Engineer: The target is a DUF3575 domain-containing protein from Flavobacterium: MKYRFLTLLFCFAIITFGQDRIAVNATTLAGFPAVGYEKILGKHTSFQIDAIGSLFNQYNDAPLRFLMITPEFRYYFKSGATGFYVGGHIGGGIFELQKPQYQNTNYYQKGLHYRMGVSVGYLFKLSERLGLEIFAGGGNVQSFYKGYDLTTNTRYEDAKDYNKSGEWMPYRGGCSLVINLE
The starting minibinder is: DEKLEKLLEEFAKILKKQAEVYAEFITHMLTGDSNSFKQFIKYLKVTLKAFKIFLKIAKELKKEQ

Predicted complex (target, then binder):
Amino acid sequence: MKYRFLTLLFCFAIITFGQDRIAVNATTLAGFPAVGYEKILGKHTSFQIDAIGSLFNQYNDAPLRFLMITPEFRYYFKSGATGFYVGGHIGGGIFELQKPQYQNTNYYQKGLHYRMGVSVGYLFKLSERLGLEIFAGGGNVQSFYKGYDLTTNTRYEDAKDYNKSGEWMPYRGGCSLVINLE
Amino acid sequence: DEKLEKLLEEFAKILKKQAEVYAEFITHMLTGDSNSFKQFIKYLKVTLKAFKIFLKIAKELKKEQ
């Protein structure tokens, strides 16, 4: 009974106060389409999912393909879900790219990653329909990948072995145009 | 007008630079390079330049309406 009531209140709040926003990151103009969808959950809270990918099959004669998805929960300090916010997120994606140490070789790396971290940002309300977001974020990135030969597209390393990378770093940021859909 | 054209040309140049810097940053980030922080700062600097040019273009368009 108690959880059913809380579930109904949560669903009602979403329906009653749900606002939708689309964010387009400036990297989109540079060949890295980046779009986010944000659902306003309450006066101070929202949930966003964004995705960023690459239009480049190759860059400097090496693969540069990736897709990253980042669900994020945000808290805006001002009522109305505008102004300064903090957010917590997880994320992940896939990639095919060449590590810098393999530059000018036929080797490249293909793998996946997951991330968890926090963001800070500021949403400037420009009009009823438009906003501008500036943000930065970071956390832990865990990458798992294998090496391949560009010429043959075969494994260069043993199938059993893979490379793992992990560090705490800033990995998220920039500016986005925000469009209110209500 | 000539001012708007010049700004659009500058914007195109900075977007090309942003692509180069972001590609470099993503490669370092996903493969765990120790220089990831340096590449992120470089990306932010170029992004700020692009944003400043964008604001100048928006201001010029408001005048030209």
How does it sit?

Analyst: Its first helix runs from target Leu29 and Ala30, across Phe66 and Met68, to Phe95 and Leu97. Its second follows target Met169 through Gly174. All structures and effects here come from computation, not experiment.

Engineer: Binder Tyr22 touches target Thr27, Phe32 and Ile52, and binder Ile26 touches Phe66 and Met68. What do Y22W and I26Y do?

Analyst: Together they are predicted to diminish binding. The mutant has no reliable pose, so crowding by the larger rings is only a guess.

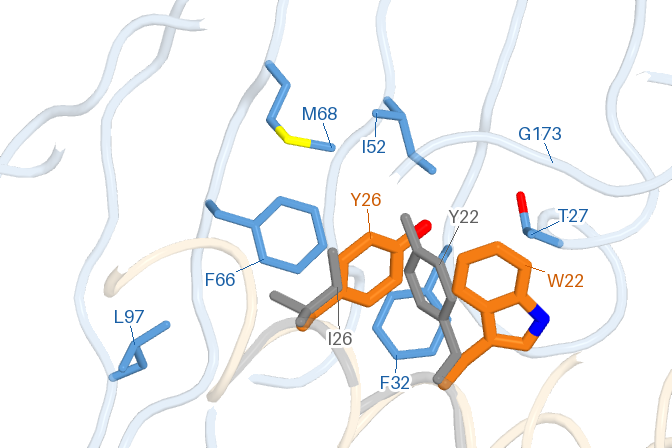
Y22W and I26Y near target Phe32, Ile52 and Phe66, with old side chains gray, new ones orange and target residues blue. Here and below, any dashes link polar atoms that lie close in one sampled model; the text counts only contacts that most of the models share.

Engineer: And A19D with Y43V? Binder Ala19 rests on target Ala30, while binder Tyr43 meets Thr27 and Gly173, hydrogen-bonding to the latter's backbone.

Analyst: The pair is predicted to be neutral and is not kept. Asp19 hydrogen-bonds to target Gly31's backbone and touches Phe32 and Phe56, while Val43 has no stable contact. Gain and loss may cancel.

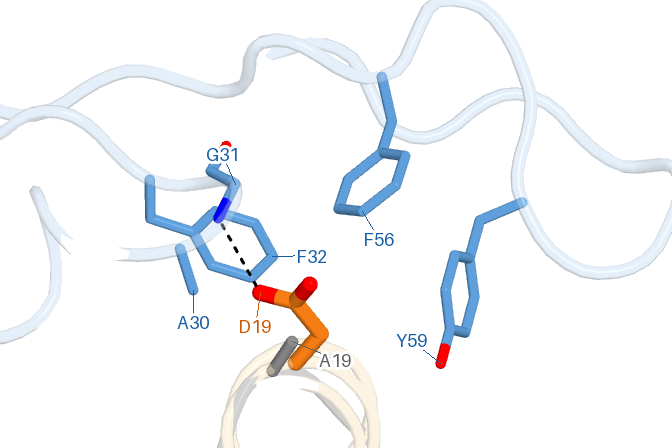
A19D beside target Gly31, Phe32 and Phe56.

Engineer: What about I26K with F40L? Binder Ile26 sits on target Phe66 and Met68, and binder Phe40 covers Pro170, Tyr171 and Arg172.

Analyst: This is computed to be unfavorable, with no trustworthy pose. A charge on a greasy patch could be costly, as could losing the ring.

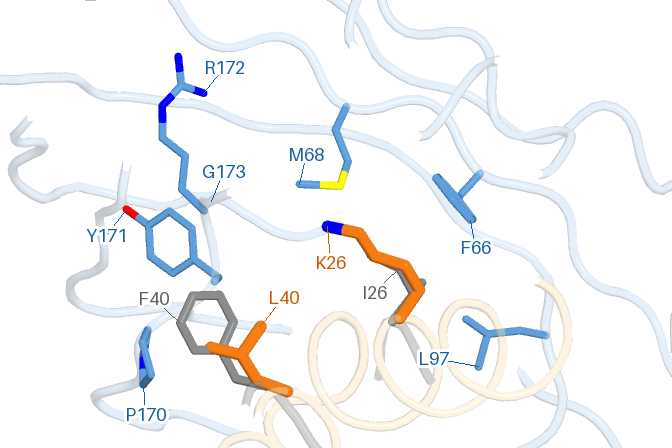
I26K and F40L with target Phe66, Met68 and Pro170 through Gly173.

Engineer: Binder Phe11 touches target Leu29, and the binder's loop residue Gly32 grazes Ser165 and Glu167. How do F11Y and G32S fare?

Analyst: They are predicted to be harmless, but offer no reason to leave the starting design. Tyr11 retains target Leu29 and Ser32 only brushes Glu167, so little changes.

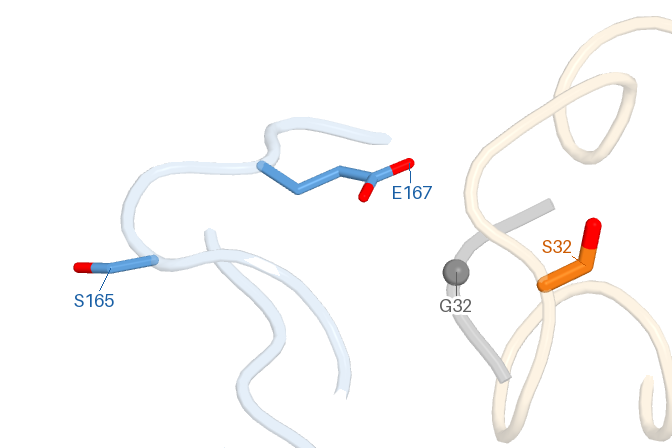
G32S near target Ser165 and Glu167.

Engineer: Suppose I26L accompanies F40L, replacing the binder residues on target Phe66 and Met68 and on Pro170 through Arg172?

Analyst: That is predicted to be strongly deleterious, again without a dependable pose. Leucine stays hydrophobic, so shape may matter at either site. Both F40L mutants suffer, but neither isolates that swap.

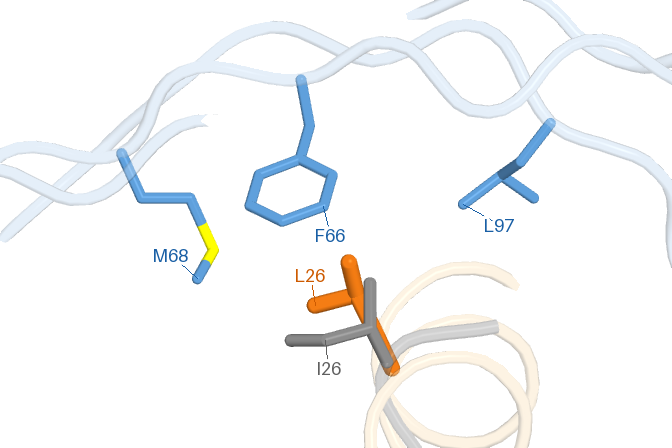
I26L near target Phe66, Met68 and Leu97.

Engineer: Take T31F with Y43H. Binder Thr31 touches target Lys99 and has a backbone hydrogen bond to Ser165. Binder Tyr43 lies against Thr27 and Gly173.

Analyst: The mutant is predicted to boost binding and becomes the best design so far. Phe31 keeps both contacts and adds target Phe95, Leu97, Gln109 and Tyr145. His43 retains the hydrogen bond to target Gly173. The ring at 31 plausibly buries more hydrophobic surface, though the swaps share the credit.

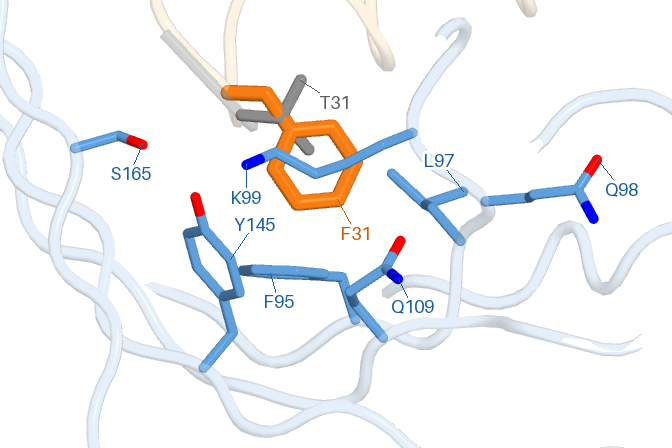
T31F among target Phe95, Leu97, Lys99, Gln109 and Tyr145.

Engineer: On that design, binder Ala19 meets target Ala30 and Phe56, and binder Tyr22 meets Thr27, Phe32 and Ile52. What of A19R with Y22A?

Analyst: The prediction is harmful, so both are dropped. Arg19 reaches target Phe56 and Tyr59, but Ala22 holds only Phe32. Removing the ring probably leaves hydrophobic surface uncovered.

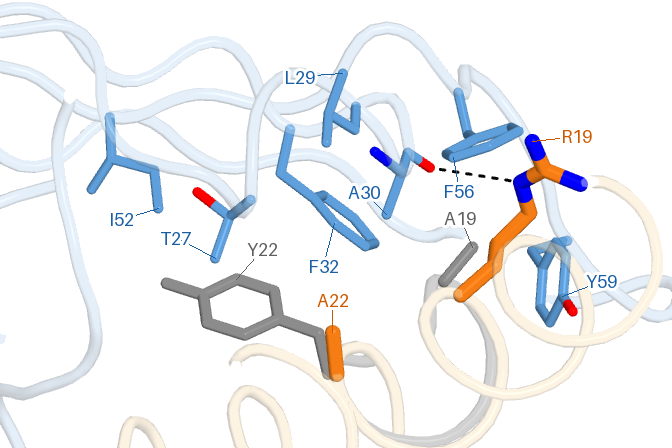
A19R and Y22A near target Phe32, Ile52, Phe56 and Tyr59.

Engineer: How about F25I and M29V? Binder Phe25 leans on target Tyr171, and binder Met29 spans Met68, Val141, Met169 and Tyr171.

Analyst: They are computed to be unfavorable and are set aside. Ile25 makes no lasting contact. Val29 gains a backbone hydrogen bond to target His113 but loses Met68 and Val141. These shorter, beta-branched residues may lack reach, and they generally suit helices less well.

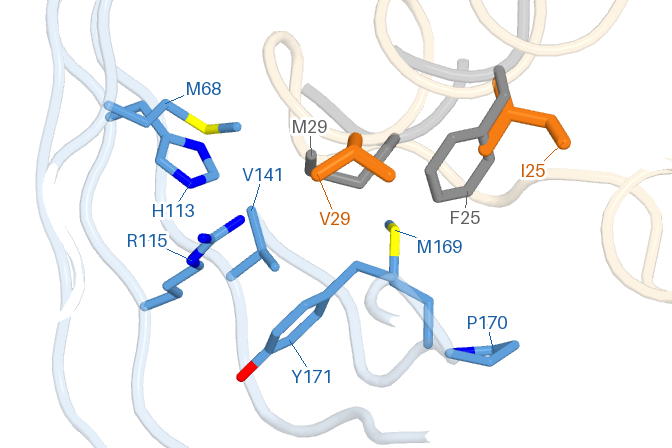
M29V and F25I near target Met68, His113, Val141 and Tyr171.

Engineer: Binder Leu30 contacts target Phe95, Leu97 and His113, with a backbone hydrogen bond to Ser143. Binder Phe51 touches Leu132. What happens with L30H and F51A?

Analyst: The pair is predicted to be beneficial and carries forward. His30 preserves those contacts and adds a hydrogen bond to target His113, while Ala51 only skims Cys175. Histidine may suit this partly polar site because it can both pack and hydrogen-bond.

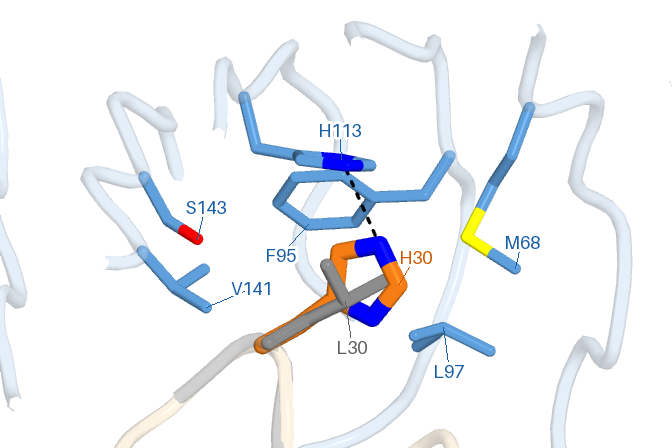
L30H beside target Phe95, Leu97, His113 and Ser143.

Engineer: And Q18L with T47N? Binder Gln18 lies on target Ala30, and binder Thr47 on Gly174.

Analyst: These are predicted to be helpful, giving a new best design so far. Leu18 covers target Ala26 and Ala30. Asn47 stays on target Gly174 and hydrogen-bonds to Asn25 and the Cys175 backbone, although binder His43 loses its bond to Gly173. Both new side chains seem matched to their neighbours, one nonpolar and one polar.

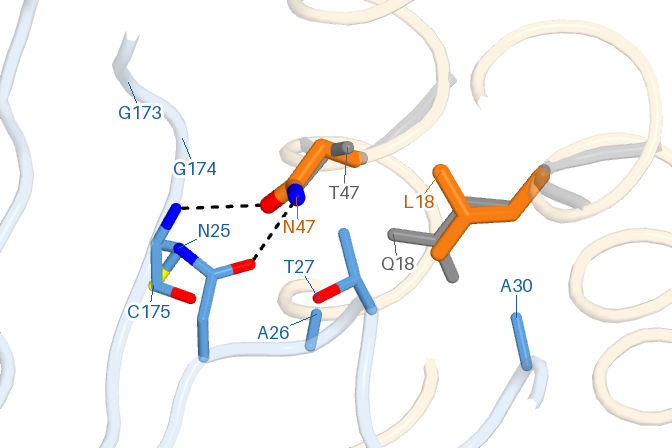
T47N and Q18L with target Asn25, Ala26, Ala30, Gly174 and Cys175.

Engineer: Binder Ile26 still touches target Phe66 and Met68, and binder Thr27 touches Pro100. What do I26W and T27Y bring?

Analyst: They are predicted to diminish binding sharply and are discarded. Trp26 contacts target Phe32, Ile52 and Phe66, leaving Met68. Tyr27 hydrogen-bonds to the backbones of target Tyr59, Ala62 and Pro63. Meanwhile binder Tyr22, Ala23 and Met29 shed contacts, so the added bulk may unseat the helix.

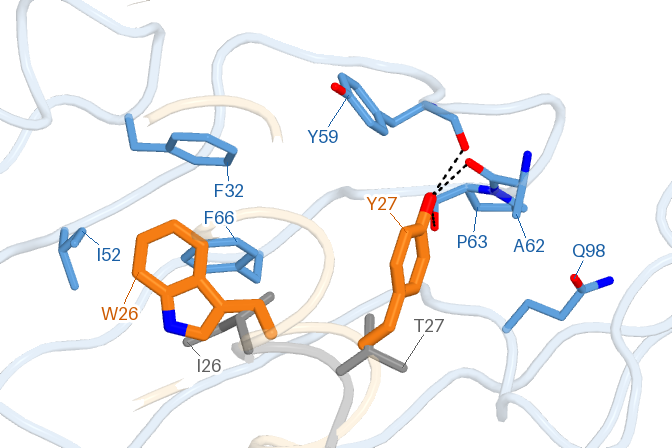
T27Y and I26W near target Phe32, Tyr59, Ala62, Pro63 and Phe66.

Engineer: What about L18K and S36D, where binder Leu18 covers target Ala26 and Ala30, and binder Ser36 touches Met169?

Analyst: That mutant is computed to be highly unfavorable and is not adopted. Lys18 leaves both alanines for target Thr27, and Asp36 finds no consistent partner. Charges probably fit poorly against these nonpolar neighbours.

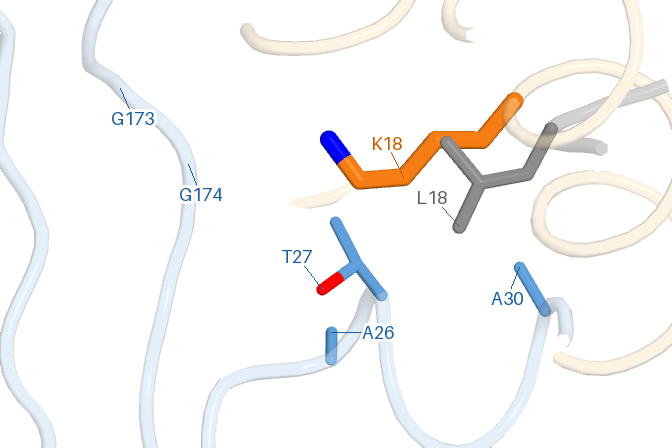
L18K near target Ala26, Thr27 and Ala30.

Engineer: Binder Phe40 spans target Pro170 through Arg172, and binder Leu44 rests on Gly173. How do F40A and L44V come out?

Analyst: They are predicted to be very harmful, so neither stays. Ala40 keeps only target Pro170, and Val44 loses steady contact. Glycine offers no side chain to meet them, so smaller residues likely leave a gap above this strand.

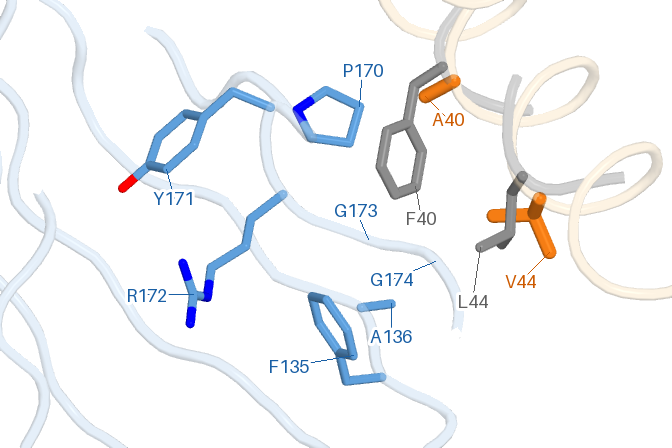
F40A and L44V over target Pro170 through Gly174.

Engineer: Consider F25H with H43Y. Binder Phe25 contacts target Tyr171, while binder His43 now only grazes Thr27 and Gly173.

Analyst: The combination is predicted to boost binding and becomes the best design so far. His25 stays against target Tyr171 and adds a hydrogen bond to its backbone. The restored Tyr43 contacts target Thr27 and Gly173 and renews the bond to Gly173's backbone. Rings that donate hydrogen bonds seem to suit this stretch. The reversal also suggests T31F drove the earlier gain, without proving it.

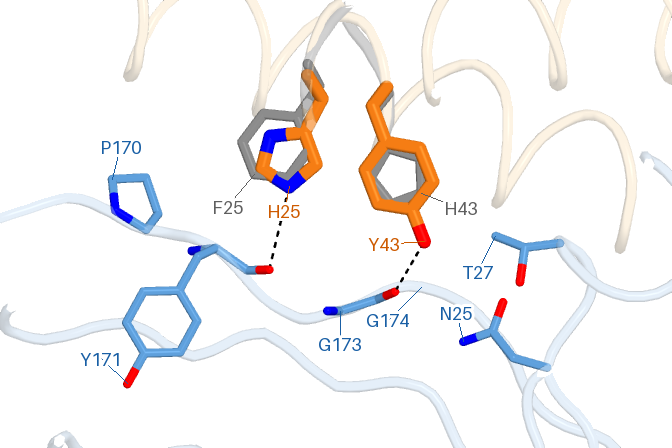
H43Y and F25H with target Thr27, Tyr171 and Gly173.

Engineer: And L44M with A58H? Binder Leu44 touches target Gly173, and binder Ala58 has no regular contact.

Analyst: This is predicted to be deleterious, so both are left out. Met44 touches target Gly173 and Gly174, binder Leu48 loses Gly174, and His58 stays clear of the target. The contacts do not clearly explain the decline.

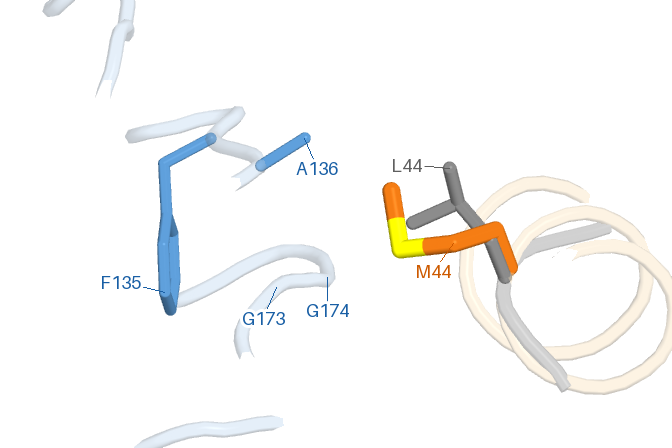
L44M near target Gly173 and Gly174.

Engineer: Which design is best overall?

Analyst: The one carrying Q18L, F25H, L30H, T31F, T47N and F51A, with Tyr43 restored. It has a confidently modelled interface and is predicted to bind far better than the start: DEKLEKLLEEFAKILKKLAEVYAEHITHMHFGDSNSFKQFIKYLKVNLKAAKIFLKIAKELKKEQ

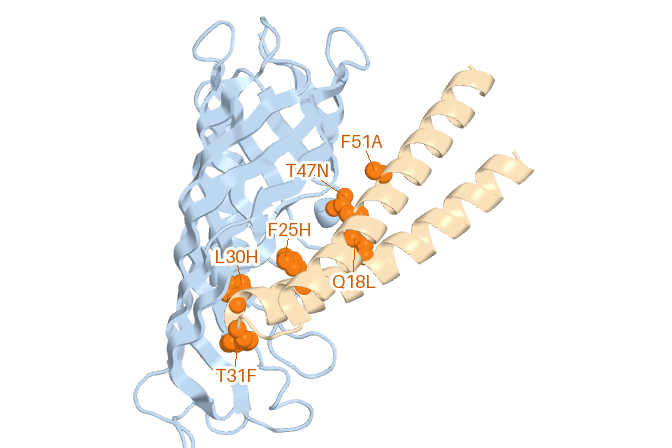
The final complex, with the target pale blue, the binder pale orange and side chains that differ from the start as orange spheres.

Engineer: So what does this target want?

Analyst: The predictions favor a well-fitted hydrophobic core of binder Tyr22, Ile26 and Met29 over target Phe32, Phe66 and Met68. Binder Leu18 covers the target's alanines, Phe31 fills the patch around Phe95 and Tyr145, and Phe40 and Leu44 lie along Pro170 through Gly173.

They also favor hydrogen bonds alongside that packing: binder His30 to target His113, and binder His25, Tyr43 and Asn47 to the backbones of target Tyr171, Gly173 and Cys175.

They disfavor shrinking binder positions 22, 29, 40 or 44, adding bulk at 22, 26 or 27, and placing charge at 18, 26 or 36. Every mutant replacing Ile26 fares worse, even with leucine. Because the swaps come in pairs, each single-position preference remains an inference.